# Replacements in a nanobody against a DUF3805 domain-containing protein

The target was a DUF3805 domain-containing protein from Pseudomonadota.

Target sequence: MSILETEWWSLALPPEWWAESEEESILVGDHDGVGCIEISTLHKETGEFDPVTVEQIVREESEPEQVWNAASLAEFKGLTSSYVAEDAAIREWYVARGAMLLFVTYSCEVENRGMDDAAVDEILDTLVAL

Starting nanobody, numbered sequentially along the chain: DVQLVESGGGLVQPGGSLRLSCAASGDTSNIRRMGWYRQAPGKQRELVATIFKKGIKIYADSVKGRFTISRDNAKNTVYLQMNSLRPEDTAVYYCNALVREQPLISRDYWGQGTLVTVSS

In silico complex, binder last:
């Protein structure tokens, strides 16, 4: 178990998962190469991302038919959706806490769909705002 | 791949105005949002403003009412109109774009920065 710590949040990673940090984007992947989590951060110095703003962003950035459900990733709250596109299985989250909005995606090849779900859920539930 | 080139920085007196431009080139069809961050000496980089693909705008509280972000979709260019400039606005301003690469993964791209100095 290792801790990935960024300027604004941290995650706990199982031994088989790795992380690569590039400023506002973090890539987290399984050593076996099945799938990848990417986390993008939008952080204001002050203020908040309220639920109405999160919903507006999601509505503007998604297809009208895309189904979104309430979700939490630890203390971050917002919306999640999952779908298959082209040859990939995708899970998306837009979640916020205070002045921080996270856009999280997990993706893998469609034939690997579901293989990482439990691990991904467990990893993302370790998110801590710093 | 996306490349971002900023322009429009410079020296200006307090109360003055500047307009920054950021031109995006390369594979720009899947840009989800573009925006501006700034970094003053000895400080962390902070969000200034961002504009989402369909026009939602988010501003830092410190610039709200003074700065306006806008986009020209035909030119893949984002602008930051900075009015009523103050010495504390002095910083290197960086353009940022979040791009959805292959339908699955979003990635941040950054420009090299343009210096804004507000000084009498």
């Amino acid at each position: 178990m290792s801790i990935l710590e960024t300027e604004w949040w941290s995650l706990a990673l199982p031994p088989e998962w790795w992380a690569e940090s590039e400023e506002e984007s973090i890539l987290v992947g399984d050593h076996d190469g099945v799938g990848c989590i990417e986390i993008s951060t939008l952080h204001k110095e002050t203020g908040e991302f309220d639920p109405v703003t999160v919903e507006q962003i999601v509505r503007e950035e998604s297809e009208p038919e895309q189904v979104w459900n309430a979700a939490s990733l630890a203390e971050f709250k917002g919306l999640t959706s999952s779908y298959v596109a082209e040859d990939a299985a995708i899970r998306e989250w837009y979640v916020a806490r205070g002045a921080m909005l996270l856009f999280v995606t997990y993706s893998c090849e469609v034939e690997n769909r579901g293989m990482d779900d439990a691990a991904v859920d467990e990893i993302l539930d370790t998110l801590v705002a710093l | 791949d996306v490349q971002l080139v900023e322009s429009g920085g410079g020296l200006v007196q307090p109360g003055g105005s500047l307009r920054l431009s950021c031109a995006a080139s390369g594979d720009t069809s899947n840009i989800r949002r573009m925006g501006w961050y700034r970094q003053a000496p000895g400080k962390q980089r902070e969000l200034v403003a961002t504009i989402f693909k369909k026009g939602i705008k988010i501003y830092a509280d410190s610039v709200k009412g003074r700065f306006t972000i806008s986009r020209d979709n035909a030119k893949n260019t984002v602008y930051l109109q900075m009015n009523s400039l103050r010495p504390e606005d002095t910083a290197v301003y960086y353009c940022n774009a979040l791009v959805r690469e292959q339908p699955l993964i979003s990635r941040d791209y950054w420009g090299q920065g343009t210096l804004v100095t507000v000084s009498s």

All structures and outcomes here were predicted rather than measured, and real binding may differ.

## L104G

Judged against the starting design, L104G improved predicted binding. With leucine at this CDR3 position, the binder had no reliable placement on the target. With glycine it settled into place, and the Gly104 backbone hydrogen-bonded to target Thr105. Removing the side chain probably let the loop approach more closely. This variant became the parent, the design on which further replacements were made.

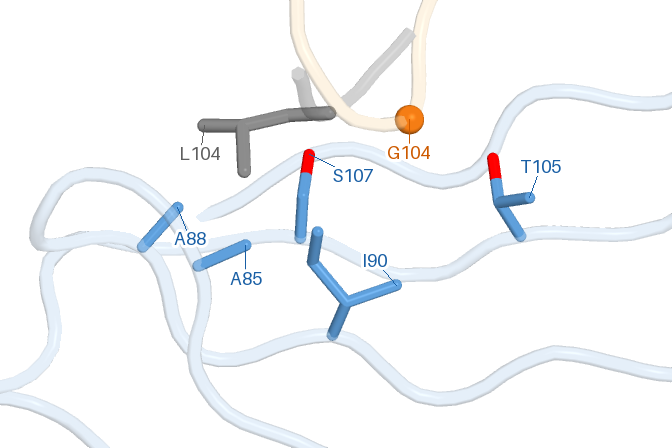
L104G, with the old side chain in gray, the new residue in orange and target residues, including Ile90, Thr105 and Ser107, in blue. Throughout, dashed lines are the polar contacts of just the one model drawn; a bond that most other predictions lack is treated as absent in the text.

## R33D

Following R33D, the target was predicted to be bound far worse than by the parent. Arg33 in CDR1 had rested against target Phe103, whereas the aspartate variant could not be placed with confidence. This face of the target is rich in glutamates, so exchanging a long, positive side chain for a short, negative one plausibly cost packing and added repulsion. Arg33 stayed.

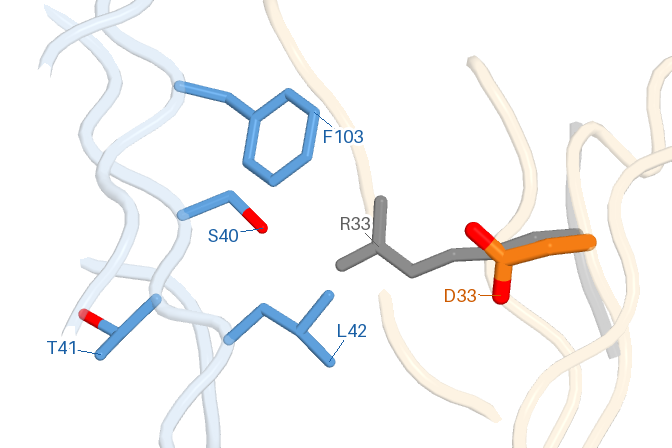
R33D laid onto the parent's pose, with target Ser40, Leu42 and Phe103.

## K54T

Carrying K54T, the binder was expected to attach far less firmly. Lys54 in CDR2 had lain against target Glu60 and hydrogen-bonded to it through the binder backbone; with threonine, no convincing complex emerged. The lost positive charge may have mattered, or threonine's branching near the backbone may have disturbed the turn. Lys54 was kept.

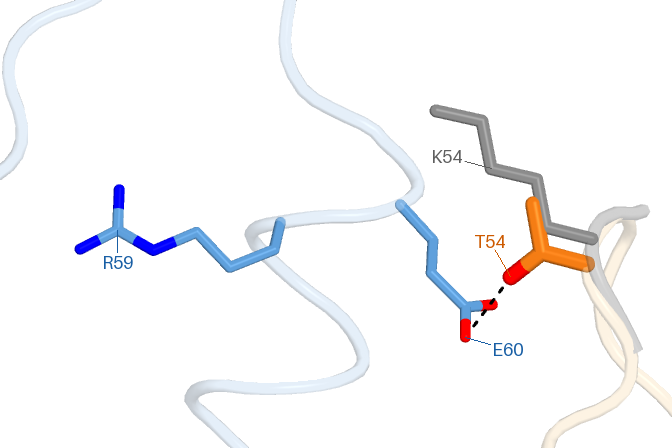
K54T beside target Arg59 and Glu60.

## D108E

The predicted effect of D108E on binding was about neutral. Asp108 in CDR3 had touched target Glu24 and hydrogen-bonded to target Ser25. The longer glutamate bonded to the backbone of target Glu23 and Glu24, but brought its negative charge close to the latter's. Gains and costs may have cancelled, and the parent was unchanged.

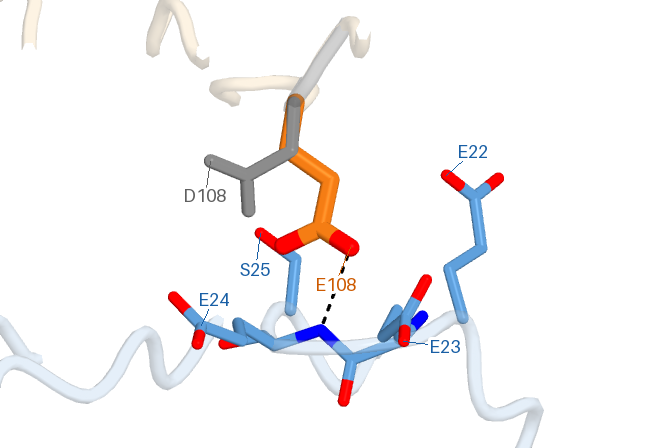
D108E with target Glu22, Glu23, Glu24 and Ser25.

## G104V

The binder bearing G104V was predicted to stick worse than the parent. Valine touched target Ser107, but glycine's backbone hydrogen bond to target Thr105 was gone. Binder Pro103 also left target Glu86, although binder Asp108 gained a bond to the backbone of target Glu24. With both leucine and valine inferior, this position seemed to need glycine's small size or flexibility, and Gly104 remained.

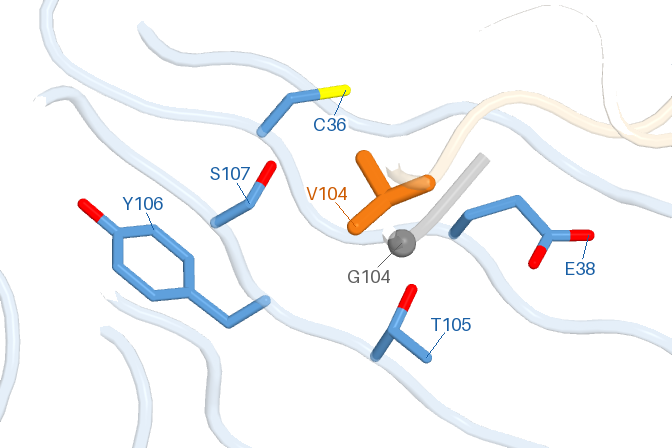
G104V near target Glu38, Thr105 and Ser107.

## I58S

Compared with the parent, I58S greatly diminished predicted binding. Ile58 in CDR2 had nestled against target Phe49, and the serine variant had no dependable binding geometry. A small, polar side chain covers an aromatic ring poorly, which suggested that this hydrophobic contact helped anchor the binder. The replacement was dropped.

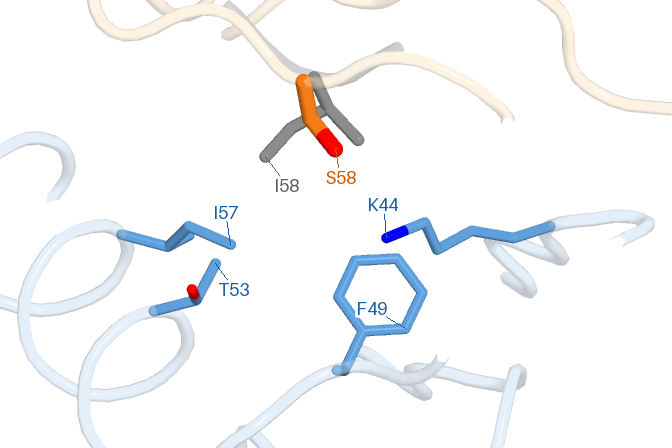
I58S with target Lys44, Phe49, Thr53 and Ile57.

## D108K

After D108K, the target was predicted to be bound about as well as by the parent. Lysine still touched target Glu24 and traded the hydrogen bond with target Ser25 for one to the backbone of target Thr41. Salt bridges also appeared from binder Arg33 to target Glu61 and from binder Arg100 to target Glu92, without net benefit. The position apparently tolerated either charge, and Asp108 stayed.

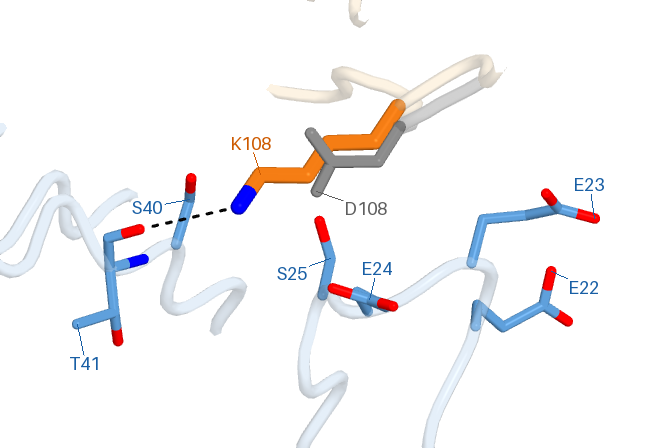
D108K with target Glu24, Ser25, Ser40 and Thr41.

## F52P

With F52P, the binder was expected to hold on far less firmly. Phe52 in CDR2 had spanned target Ile57, Glu60 and Phe103, while the proline variant's position on the target was uncertain. Proline removes both a broad aromatic surface and a backbone hydrogen-bond donor, so lost packing or a distorted CDR2 could have been responsible. Phe52 was retained.

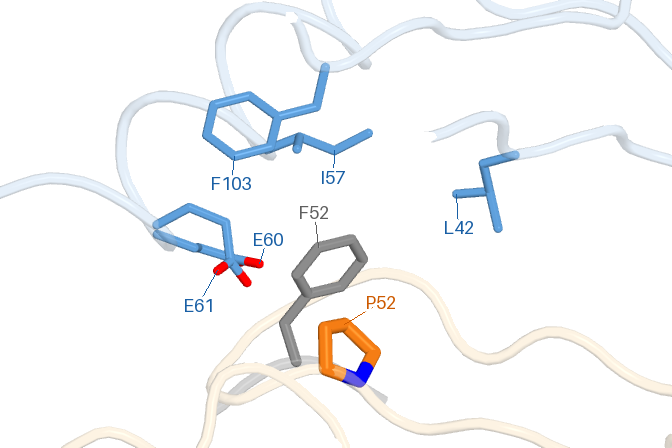
F52P among target Ile57, Glu60, Glu61 and Phe103.

## S106N

The computed effect of S106N on binding was positive. Like serine, asparagine at this CDR3 position hydrogen-bonded through its backbone to target Glu38, but it also reached target Phe103. That ring gained contact with binder Arg32 and lost it with binder Arg33 and Phe52, while framework Tyr37 of the binder engaged target Trp8 and Thr41. The extra reach may have helped, directly or through this rearrangement. The variant became the parent.

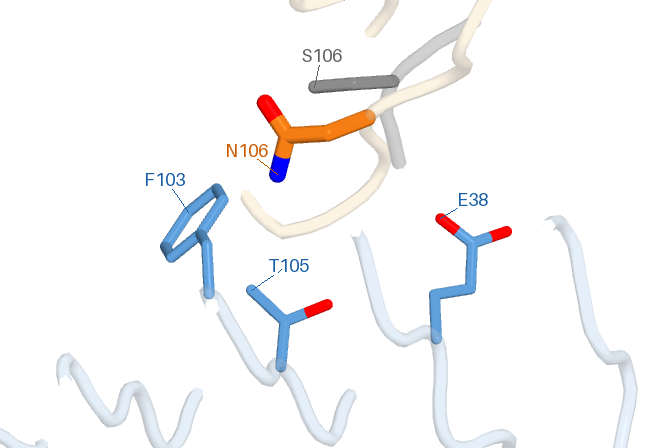
S106N with target Glu38, Phe103 and Thr105.

## P103F

The binder bearing P103F was modelled to stick about as well as the parent. Pro103 in CDR3 had touched target Ala85 and Glu86; phenylalanine instead met target Ala88 and made a backbone hydrogen bond to target Ser107. Elsewhere, salt bridges came and went, and binder Leu47 lost a backbone bond to target Glu45. The exchange looked even and was not carried forward.

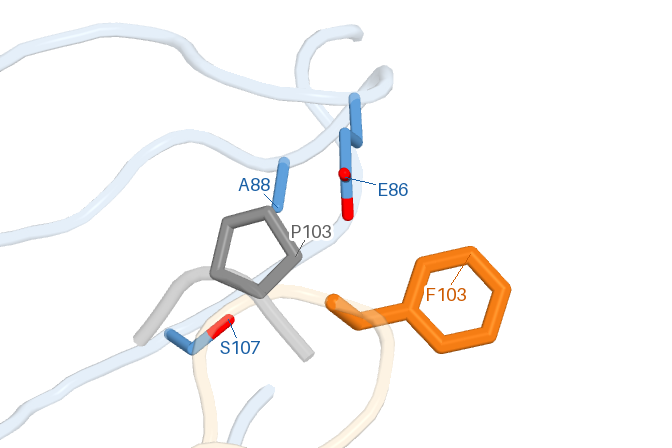
P103F, with the parent laid onto the new pose, near target Glu86, Ala88 and Ser107.

## N106R

Judged against the parent, N106R sharply diminished predicted binding. Arginine kept asparagine's contacts with target Glu38 and Phe103, adding a salt bridge to target Glu92 and a hydrogen bond to target Tyr94. However, binder Arg32 lost its salt bridge to target Glu61 and its contact with target Phe103, and binder Arg33 lost a bond to target Ser40. The long, positive side chain may have displaced CDR1, outweighing its own attractive contacts. Asn106 stayed.

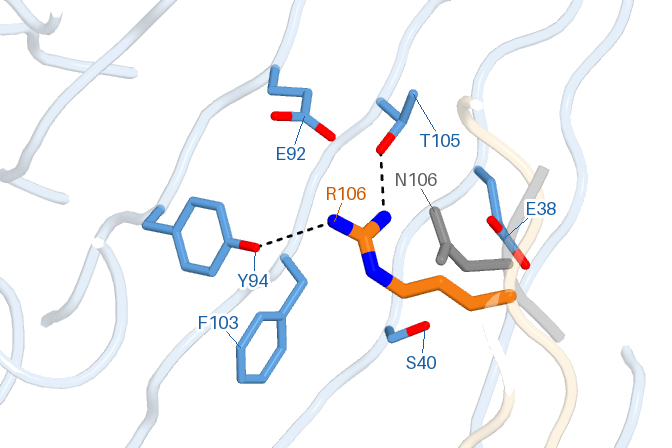
N106R with target Glu38, Glu92, Tyr94 and Phe103.

## I56F

Following I56F, the target was predicted to be bound better than by the parent. Ile56 in CDR2 had touched target Gln56 and Glu60. Phenylalanine also covered Thr53 and Ile57 on the same target helix, although the position's backbone hydrogen bond to Glu60 disappeared. Binder Arg33 gained a salt bridge to target Glu61 and binder Lys54 bonded to the backbone of target Arg59, while binder Arg33 and Leu98 left target Ser40. Broader coverage of the helix was a likely reason for the gain, and this variant became the parent.

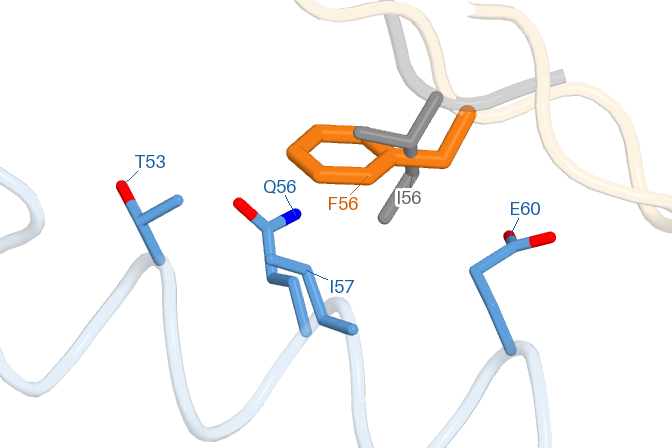
I56F against target Thr53, Gln56, Ile57 and Glu60.

## P103F in the Phe56 parent

Carrying P103F, the new parent was expected to attach with roughly unchanged firmness. Proline's contacts with target Ala85 and Glu86 gave way to packing against target Ala88, Cys108 and Glu109. A backbone hydrogen bond to target Ser107 formed, but the one from binder Gly104 to target Thr105 was lost, perhaps offsetting it. Pro103 again remained.

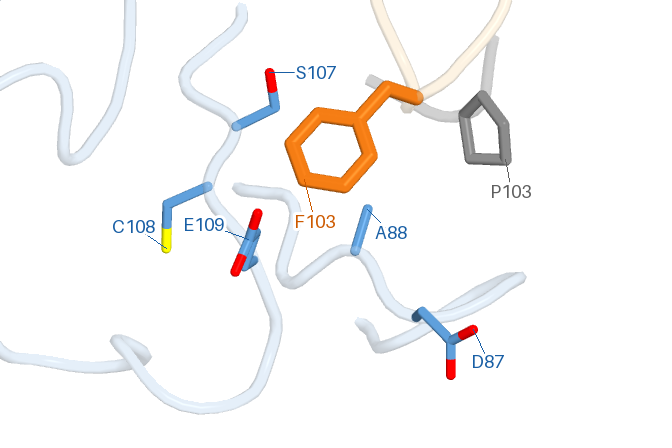
P103F, with the parent laid onto the new pose, near target Ala88, Ser107, Cys108 and Glu109.

## N106V

The effect of N106V on modelled binding was essentially neutral. Valine preserved the backbone hydrogen bond to target Glu38 and the contact with target Phe103, though binder Ile105 no longer touched that glutamate. Asparagine's amide therefore seemed less important than its modest size. The parent was unchanged.

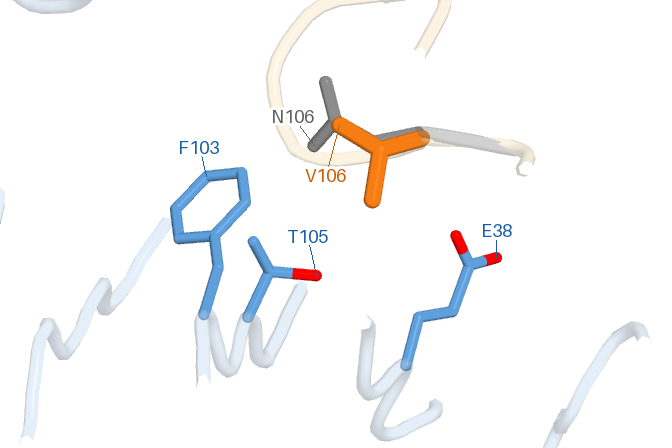
N106V with target Glu38, Phe103 and Thr105.

## N106P

The binder bearing N106P was predicted to stick about as well as the parent. Proline gave up the backbone hydrogen bond and instead lay against target Glu38, Phe103 and Thr105, while binder Phe56, Leu98 and Ile105 lost some packing. The bond appeared dispensable when a compact side chain filled this spot. Asn106 was kept.

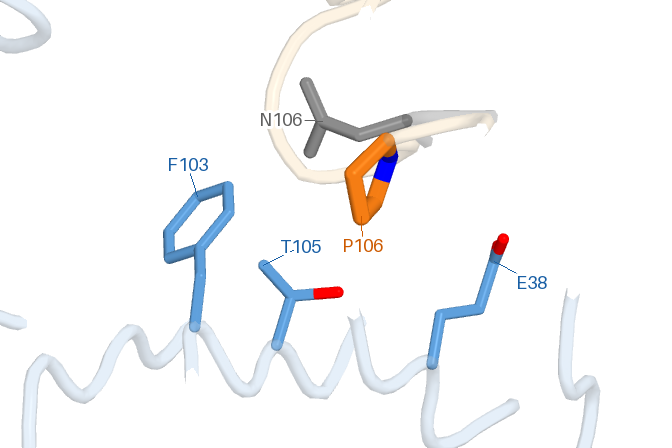
N106P with target Glu38, Phe103 and Thr105.

## L98I

Relative to the parent, L98I conferred no clear change in predicted binding. Leu98 in CDR3 had touched target Phe103, whereas isoleucine made no lasting target contact. Binder Arg33 shifted from target Leu42 to that ring, possibly compensating, and framework hydrogen bonds were both gained and lost. Leu98 stayed.

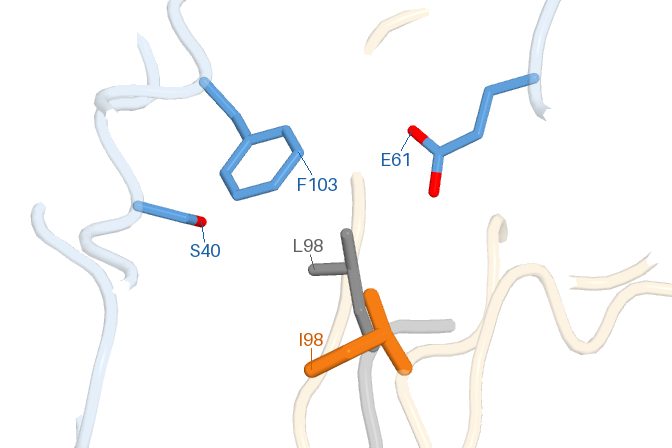
L98I near target Ser40, Glu61 and Phe103.

## Y59K

After Y59K, the target was expected to be bound about as well as by the parent. Both tyrosine and lysine at this CDR2 position only grazed target Lys44, so there was probably little to gain or lose. The replacement was not kept.

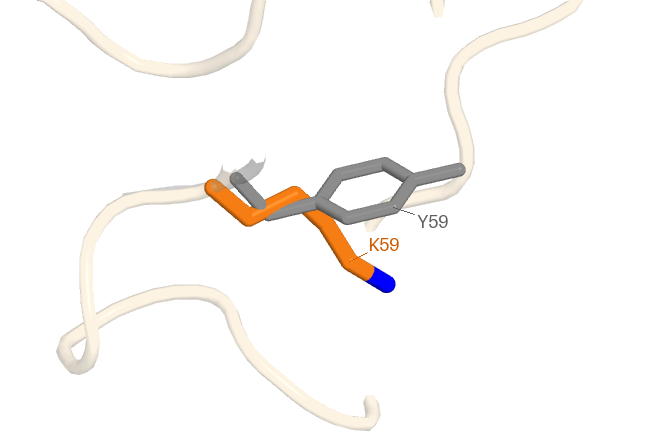
Y59K, with no target residue close enough to be drawn.

## The design with I56F+L104G+S106N

The best design overall carried I56F+L104G+S106N. Its predicted binding was far better than that of the starting nanobody, and its interface was modelled with confidence.

Final sequence: DVQLVESGGGLVQPGGSLRLSCAASGDTSNIRRMGWYRQAPGKQRELVATIFKKGFKIYADSVKGRFTISRDNAKNTVYLQMNSLRPEDTAVYYCNALVREQPGINRDYWGQGTLVTVSS

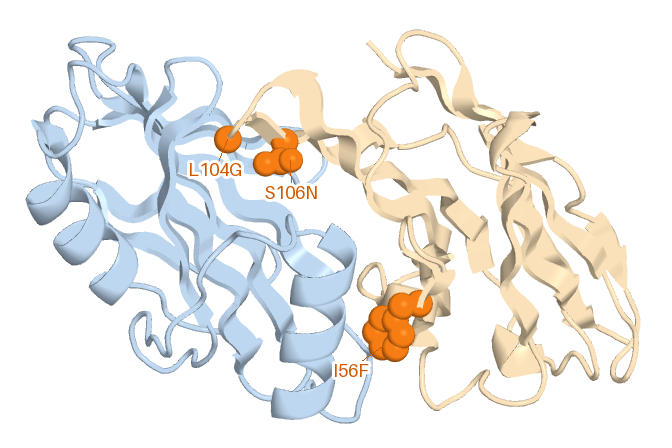
The final complex, with the target in pale blue, the binder in pale orange and the side chains changed by I56F+L104G+S106N as orange spheres.

## What this target wants from a binder

The predictions favored large hydrophobic side chains in CDR2: Phe52 and Phe56 against the target helix around Ile57 and Glu60, and Ile58 against target Phe49. They also favored positive residues facing that helix's glutamates, with binder Arg32 and Arg33 paired to target Glu61 and binder Lys54 beside target Glu60.

In CDR3, the predictions favored a close fit to the target's strands: glycine at binder position 104, and at 106 a compact residue able to reach target Phe103, whether asparagine, valine or proline. Binder positions 59, 98, 103 and 108 tolerated the replacements tried. Binder Arg107 paired with target Glu38, and framework residues such as Tyr37, Leu47 and Trp110 extended the interface, but their importance was not tested.

The binder changes to avoid, according to the predictions, were aspartate at 33, proline at 52, threonine at 54, serine at 58, branched hydrophobic side chains at 104 and arginine at 106. Even on this acidic surface, an added salt bridge did not guarantee better predicted binding.